Student: The target is a bacterial HEPN domain-containing protein: MKDEYREIAIEWLNKANSDLNFAKASFEEFDDFYSQMCILSHDAVEKYLKAYIVSCGVKPERIHDLVALLNECARLSTNPTDFKNQEEGCRKLNRYYTPLKYPSHYPIVTKEQAKEAIDTAVHISKFIKEQIGV

The starting nanobody, numbered sequentially along its chain, is: QVQLQESGGGLVQPGGSLRLSCAASGFTSNDHFASWVRQAPGEGREWVSAILWDGSTTYYADSVKGRFTIARDNVKNTLYLLMDSLKSDDTAVYYCARVDSDYFSNDGKLIWGQGTQVTVSS

Tutor: Every structure and outcome here is a computed prediction, with nothing measured in a lab.

Student: In the first round, does changing the binder's Leu110 to Phe improve binding, or is it a liability?

Tutor: It greatly improves predicted binding and becomes the running best. In CDR3, Leu110 lies against the target's Phe22, Ala25 and Glu29. Phe keeps those contacts and adds Ser26 and Phe30, so its ring may suit this aromatic patch better than a branched chain.

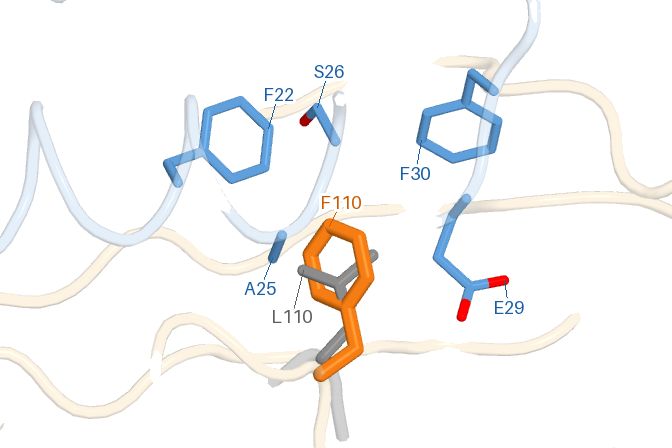
Leu110 to Phe beside target Phe22 and Phe30, with the old side chain gray, the new one orange and target residues blue. In every panel, a dashed line is a polar contact in that particular model; a bond that most other predictions lack is treated as absent in the text.

Student: Do Tyr103 to Phe and Phe110 to Gly together strengthen or weaken the complex?

Tutor: They weaken it severely in the prediction, leaving no reliable pose. Gly removes the ring at 110, while Phe removes the hydroxyl from CDR3's Tyr103, which lies against target Ile10, Leu13 and Val134. Neither substitution can be blamed alone.

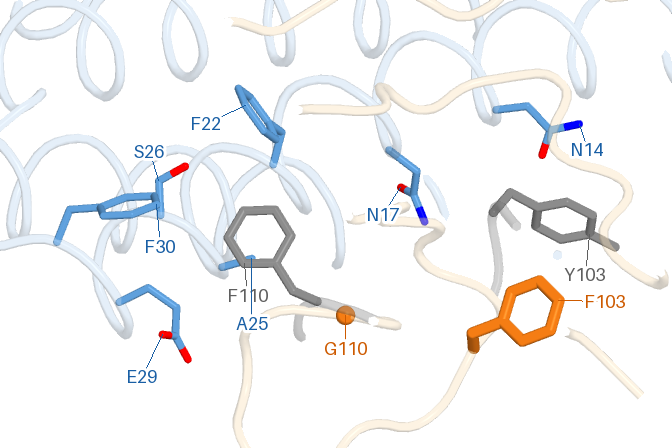
Tyr103 to Phe and Phe110 to Gly, laid onto the earlier pose near target Asn14, Phe22 and Phe30.

Student: Does changing the binder's Phe33 to Trp, with Tyr103 to Ile, weaken binding?

Tutor: No, predicted binding strengthens, and both carry forward. In CDR1, Trp33 keeps contact with target Ser18, Phe22 and Leu40 and adds a hydrogen bond to Asp19, which a Phe ring cannot donate. Ile103 still meets target Ile10, Leu13 and Val134, though without Tyr's backbone hydrogen bonds. The credit belongs to the pair.

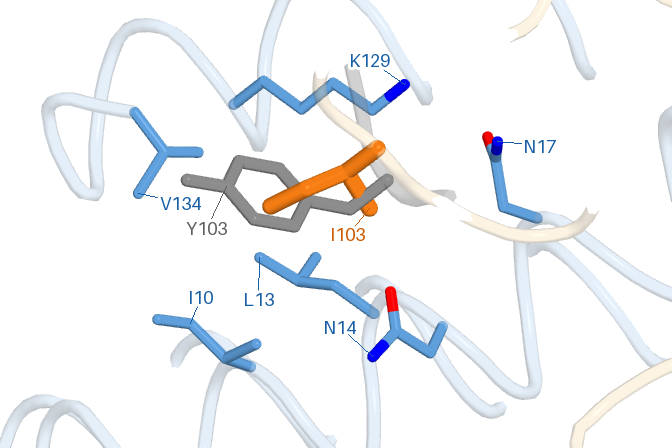
Tyr103 to Ile among target Ile10, Leu13, Asn14 and Val134.

Student: Do Trp33 to Tyr and Trp53 to Glu strengthen binding to the target?

Tutor: No, modelled binding gets weaker. Tyr33 still hydrogen bonds to target Asp19 but loses the backbone bond to Ser18. In CDR2, Trp53 rests against target Lys15, whereas Glu finds no lasting partner despite its complementary charge. Either loss could matter.

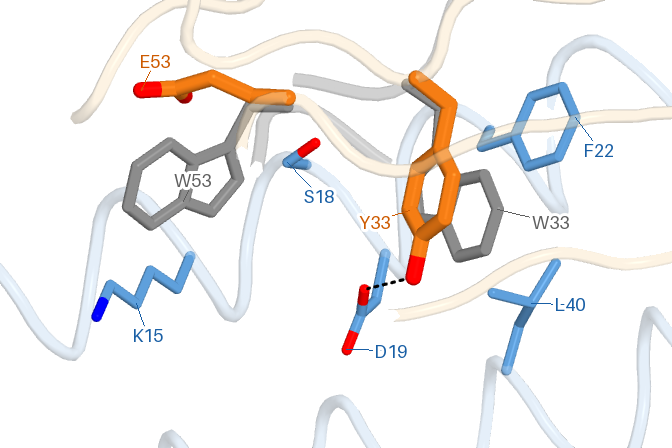
Trp33 to Tyr and Trp53 to Glu near target Lys15, Ser18 and Asp19.

Student: Is Leu52 to Ile an improvement or a liability?

Tutor: Neither; it's predicted to be neutral. Both side chains at this CDR2 position only graze target Asp19, so moving the branch probably changes little.

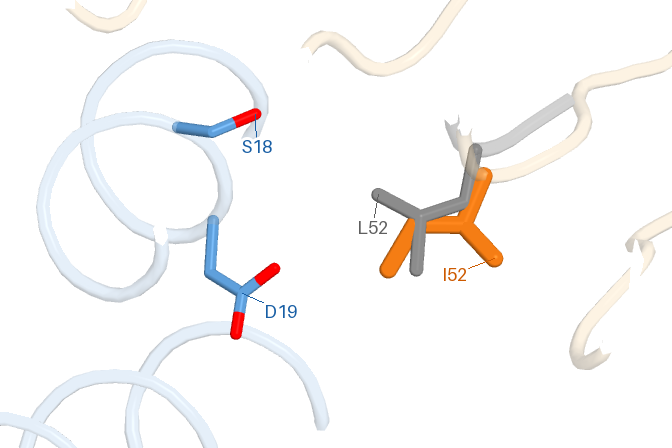
Leu52 to Ile near target Ser18 and Asp19.

Student: Do Ile103 to Tyr and Gly108 to Tyr strengthen or weaken the complex?

Tutor: They do neither in the prediction, so the running best stays. Tyr103 covers much the same target patch as Ile. In CDR3, Tyr108 trades glycine's backbone hydrogen bond with target Ala25 for packing against Asn21, Lys24, Ala25 and Glu28, plus a hydrogen bond to Glu28. Broader contact brings no evident benefit here.

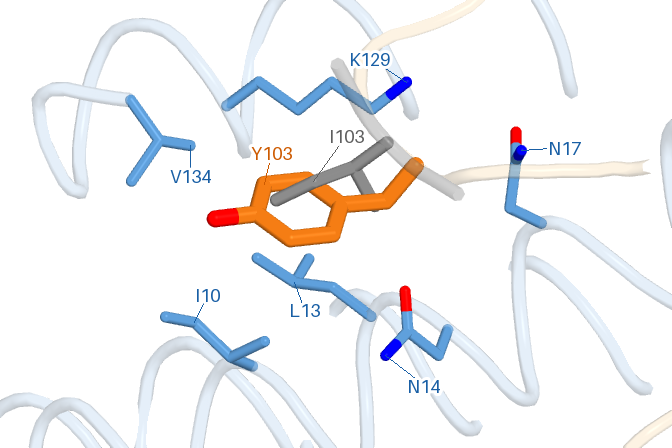
Ile103 to Tyr beside target Ile10, Leu13, Lys129 and Val134.

Student: Do Ile103 to Pro and Gly108 to Ala weaken binding?

Tutor: No, predicted binding looks unaffected. Pro103 gives up target Ile10, Leu13 and Val134, but stays against Asn14 and makes a backbone hydrogen bond to Asn17. Ala108 meets target Asn21 in place of Ala25. Hydrophobic packing at 103 may be dispensable, unless the new contacts compensate.

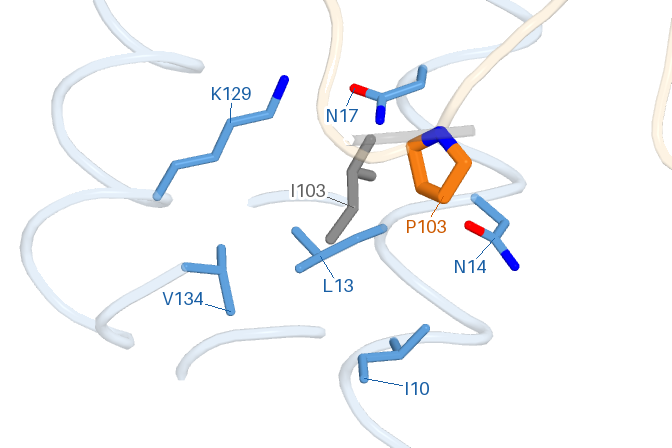
Ile103 to Pro near target Leu13, Asn14 and Asn17.

Student: Do Tyr59 to Ala and Val99 to Phe strengthen binding?

Tutor: No, it is expected to weaken. In CDR2, Ala59 keeps target Gln36 but loses the target's Phe33. In CDR3, Phe99 adds target Ala25 to valine's Asn21 and Phe22, while binder Trp33 loses target Ser18 and binder Ser35 loses target Phe22. The larger ring may crowd its neighbours, but its effect isn't isolated.

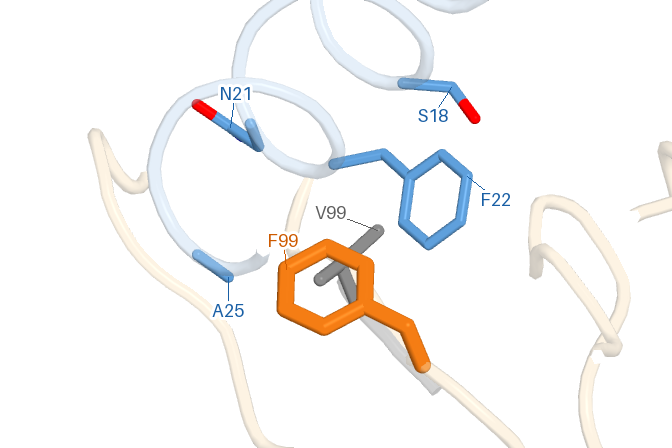
Val99 to Phe beside target Ser18, Asn21, Phe22 and Ala25.

Student: Do Trp33 to Ser and Phe110 to Ser improve binding, or are they a liability?

Tutor: They're a large predicted liability, and no trustworthy pose emerges. Both rings touch target Phe22 in the running best, and small polar serines probably cannot replace that much nonpolar surface at once.

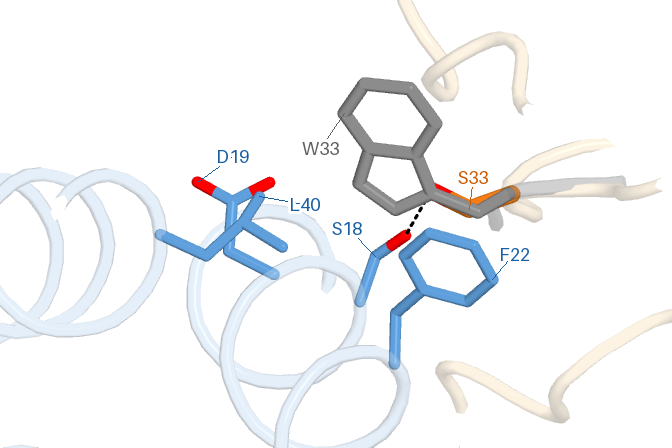
Trp33 to Ser with target Ser18, Asp19, Phe22 and Leu40.

Student: Do Asp31 to Arg and Tyr59 to Gln strengthen or weaken the complex?

Tutor: They weaken the modelled complex. In CDR1, Asp31 touches target Asn14 and has a backbone hydrogen bond to Ser18. Arg holds neither, perhaps because target Lys15 repels its positive charge. Gln59, like Ala59, keeps target Gln36 but loses the target's Phe33, so either substitution could be responsible.

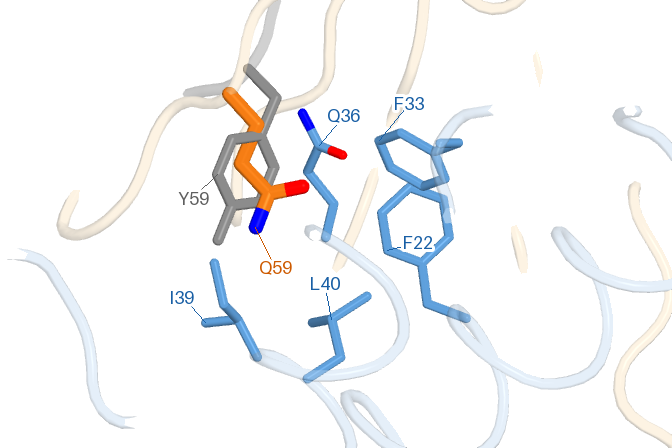
Tyr59 to Gln near target Phe33 and Gln36.

Student: Do Trp33 to Arg and Val99 to Leu weaken binding?

Tutor: Yes, they are predicted to, and the pose shifts. Arg33 hydrogen bonds to target Ser18 and still touches Phe22, but loses Asp19 and Leu40. Leu99 keeps valine's target partners, Asn21 and Phe22. A flexible charged chain may replace the flat Trp ring poorly, though leucine's extra bulk could also contribute.

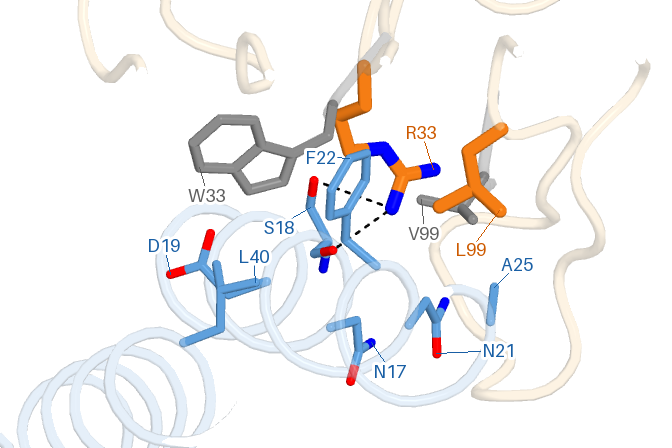
Trp33 to Arg and Val99 to Leu around target Ser18, Asp19, Asn21 and Phe22.

Student: Does Phe110 to Ser on its own strengthen binding?

Tutor: No, computed binding stays about the same, and Phe remains. Ser only brushes target Ala25 and Glu29, abandoning Phe22, Ser26 and Phe30. Binder Asp31 gains a salt bridge to target Lys15, but the contacts don't really explain this tolerance. It suggests that the double serine variant suffers from losing Trp33, alone or in combination.

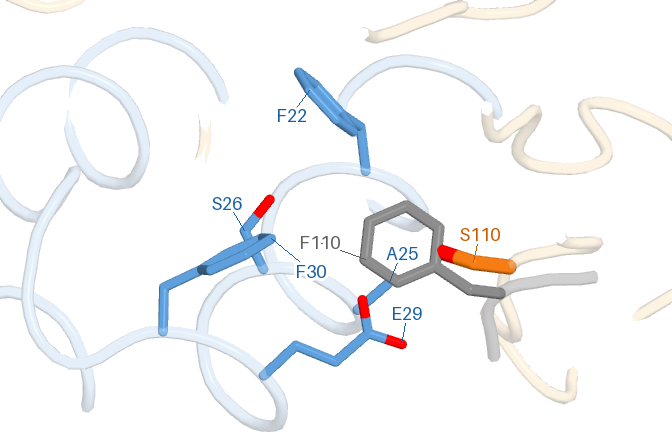
Phe110 to Ser beside target Phe22, Ala25, Glu29 and Phe30.

Student: Does Ser35 to Ala improve binding, or is it a liability?

Tutor: Neither; the prediction is neutral. Both small residues at this CDR1 position sit against target Phe22, so the hydroxyl seems unimportant.

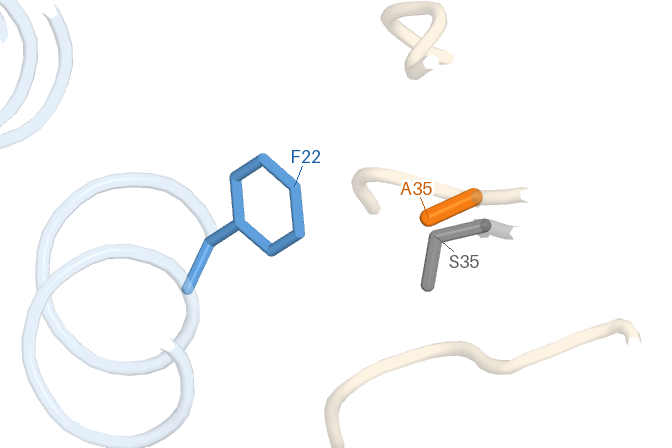
Ser35 to Ala beside target Phe22.

Student: Does Asp107 to Glu strengthen or weaken the complex?

Tutor: It is expected to do neither. Asp107 in CDR3 has no persistent target contact, and the longer Glu, with the same charge, only just reaches target Asn21.

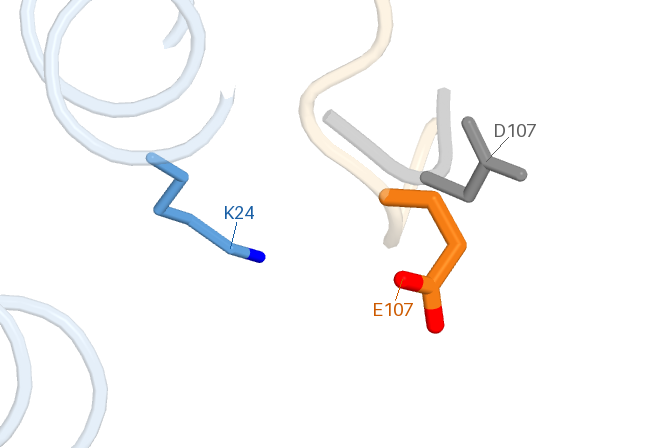
Asp107 to Glu near target Lys24.

Student: Does Lys109 to Gly weaken binding?

Tutor: No, it strengthens predicted binding and joins the running best. Either residue merely skims target Ala25. Elsewhere in CDR3, Ser101 gains target Asn14 and Phe104 gains target Ile10, while Gly108 loses its backbone bond to target Ala25. Binder Trp53 also leaves target Lys15. Glycine's flexibility may let the loop settle better, though direct contacts don't explain the gain.

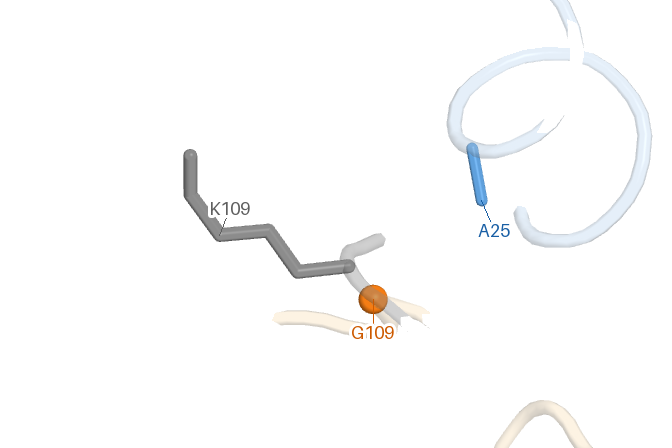
Lys109 to Gly near target Ala25.

Student: With Gly109 in place, does Phe110 to Leu strengthen binding?

Tutor: No, modelled binding gets much weaker. Leu keeps target Phe22 and Ala25 but loses Ser26, Glu29 and Phe30. That agrees with the first round, yet lost packing cannot be the whole reason, since Ser is tolerated alongside Lys109. Leucine's branched shape may fit poorly here.

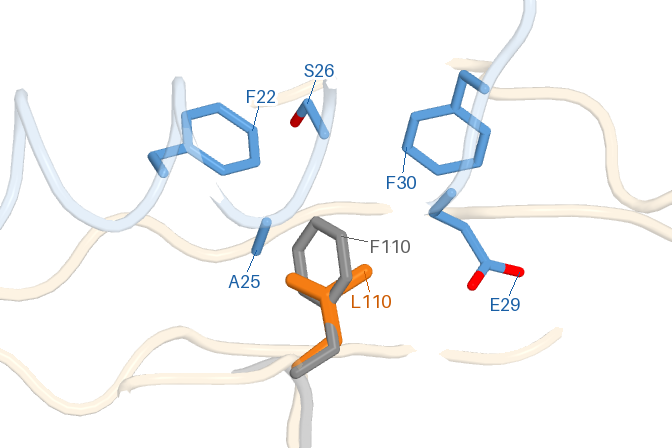
Phe110 to Leu among target Phe22, Ala25, Ser26, Glu29 and Phe30.

Student: Is Ser101 to Ile an improvement or a liability?

Tutor: It's a predicted liability. Ser101 nestles against target Asn14 and Ser18, with a backbone hydrogen bond to Asn17. Ile keeps none of this, and binder Asp102 and Ile103 also lose backbone bonds to that helix. A bulky nonpolar side chain probably stops the loop lying close to this polar surface.

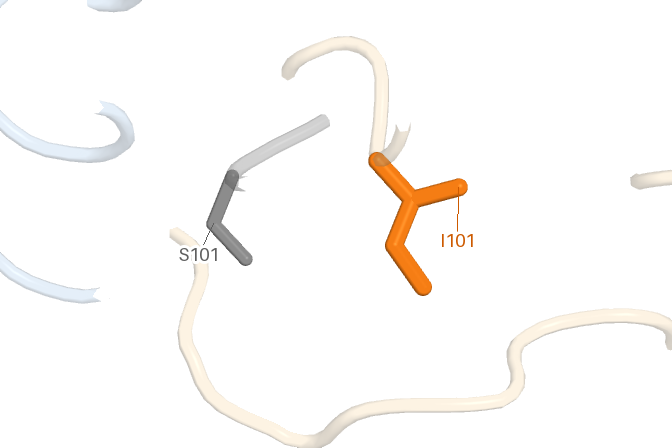
Ser101 to Ile, with the old binder laid onto the new pose and no target residue close enough to draw.

Student: Does Trp33 to Tyr alone strengthen or weaken the complex?

Tutor: It greatly weakens the predicted complex. Tyr still touches target Ser18, Phe22 and Leu40 and hydrogen bonds to Asp19, but the backbone bond to Ser18 disappears. Binder Ser101 and Asp102 also lose their backbone bonds to target Asn17. Bonding to Asp19 thus seems insufficient, and the larger Trp ring may help seat both loops.

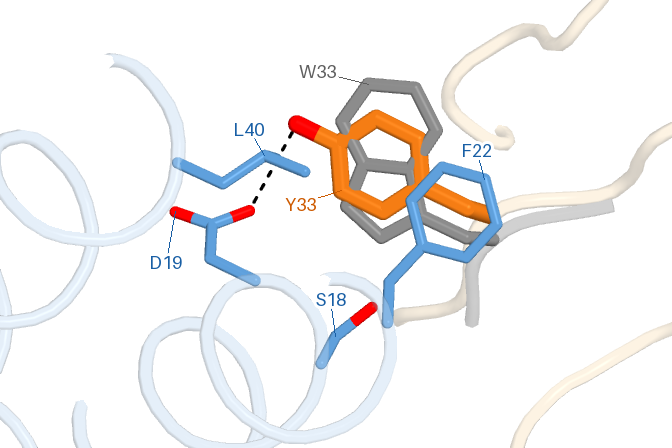
Trp33 to Tyr beside target Ser18, Asp19, Phe22 and Leu40.

Student: Which design ranks best overall?

Tutor: The one combining Phe33 to Trp, Tyr103 to Ile, Lys109 to Gly and Leu110 to Phe. It has a confidently modelled interface and is predicted to bind far better than the start: QVQLQESGGGLVQPGGSLRLSCAASGFTSNDHWASWVRQAPGEGREWVSAILWDGSTTYYADSVKGRFTIARDNVKNTLYLLMDSLKSDDTAVYYCARVDSDIFSNDGGFIWGQGTQVTVSS

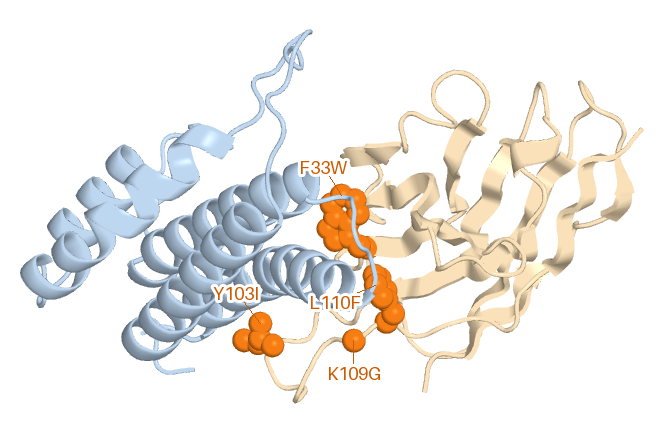
The whole final complex, with the target pale blue, the binder pale orange and side chains that differ from the start as orange spheres.

Student: What does this target want from a binder?

Tutor: The predictions favor aromatic rings around target Phe22. The binder's Trp33 also reaches target Ser18, Asp19 and Leu40, and its Phe110 extends to target Phe30. At 110, Phe clearly beats Leu, although Ser is tolerated in one setting. They also favor a small Ser101, with CDR3 backbone bonds along target Asn14, Asn17 and Asn21, and Gly over Lys at 109. Binder positions 35, 52, 103, 107 and 108 appear more forgiving.

The predictions argue against Tyr33, Ile101 and Leu110 in the binder. More tentatively, since the evidence comes from paired substitutions, they disfavor Ser or Arg at 33, enlarging Val99, and replacing Asp31, Trp53 or Tyr59.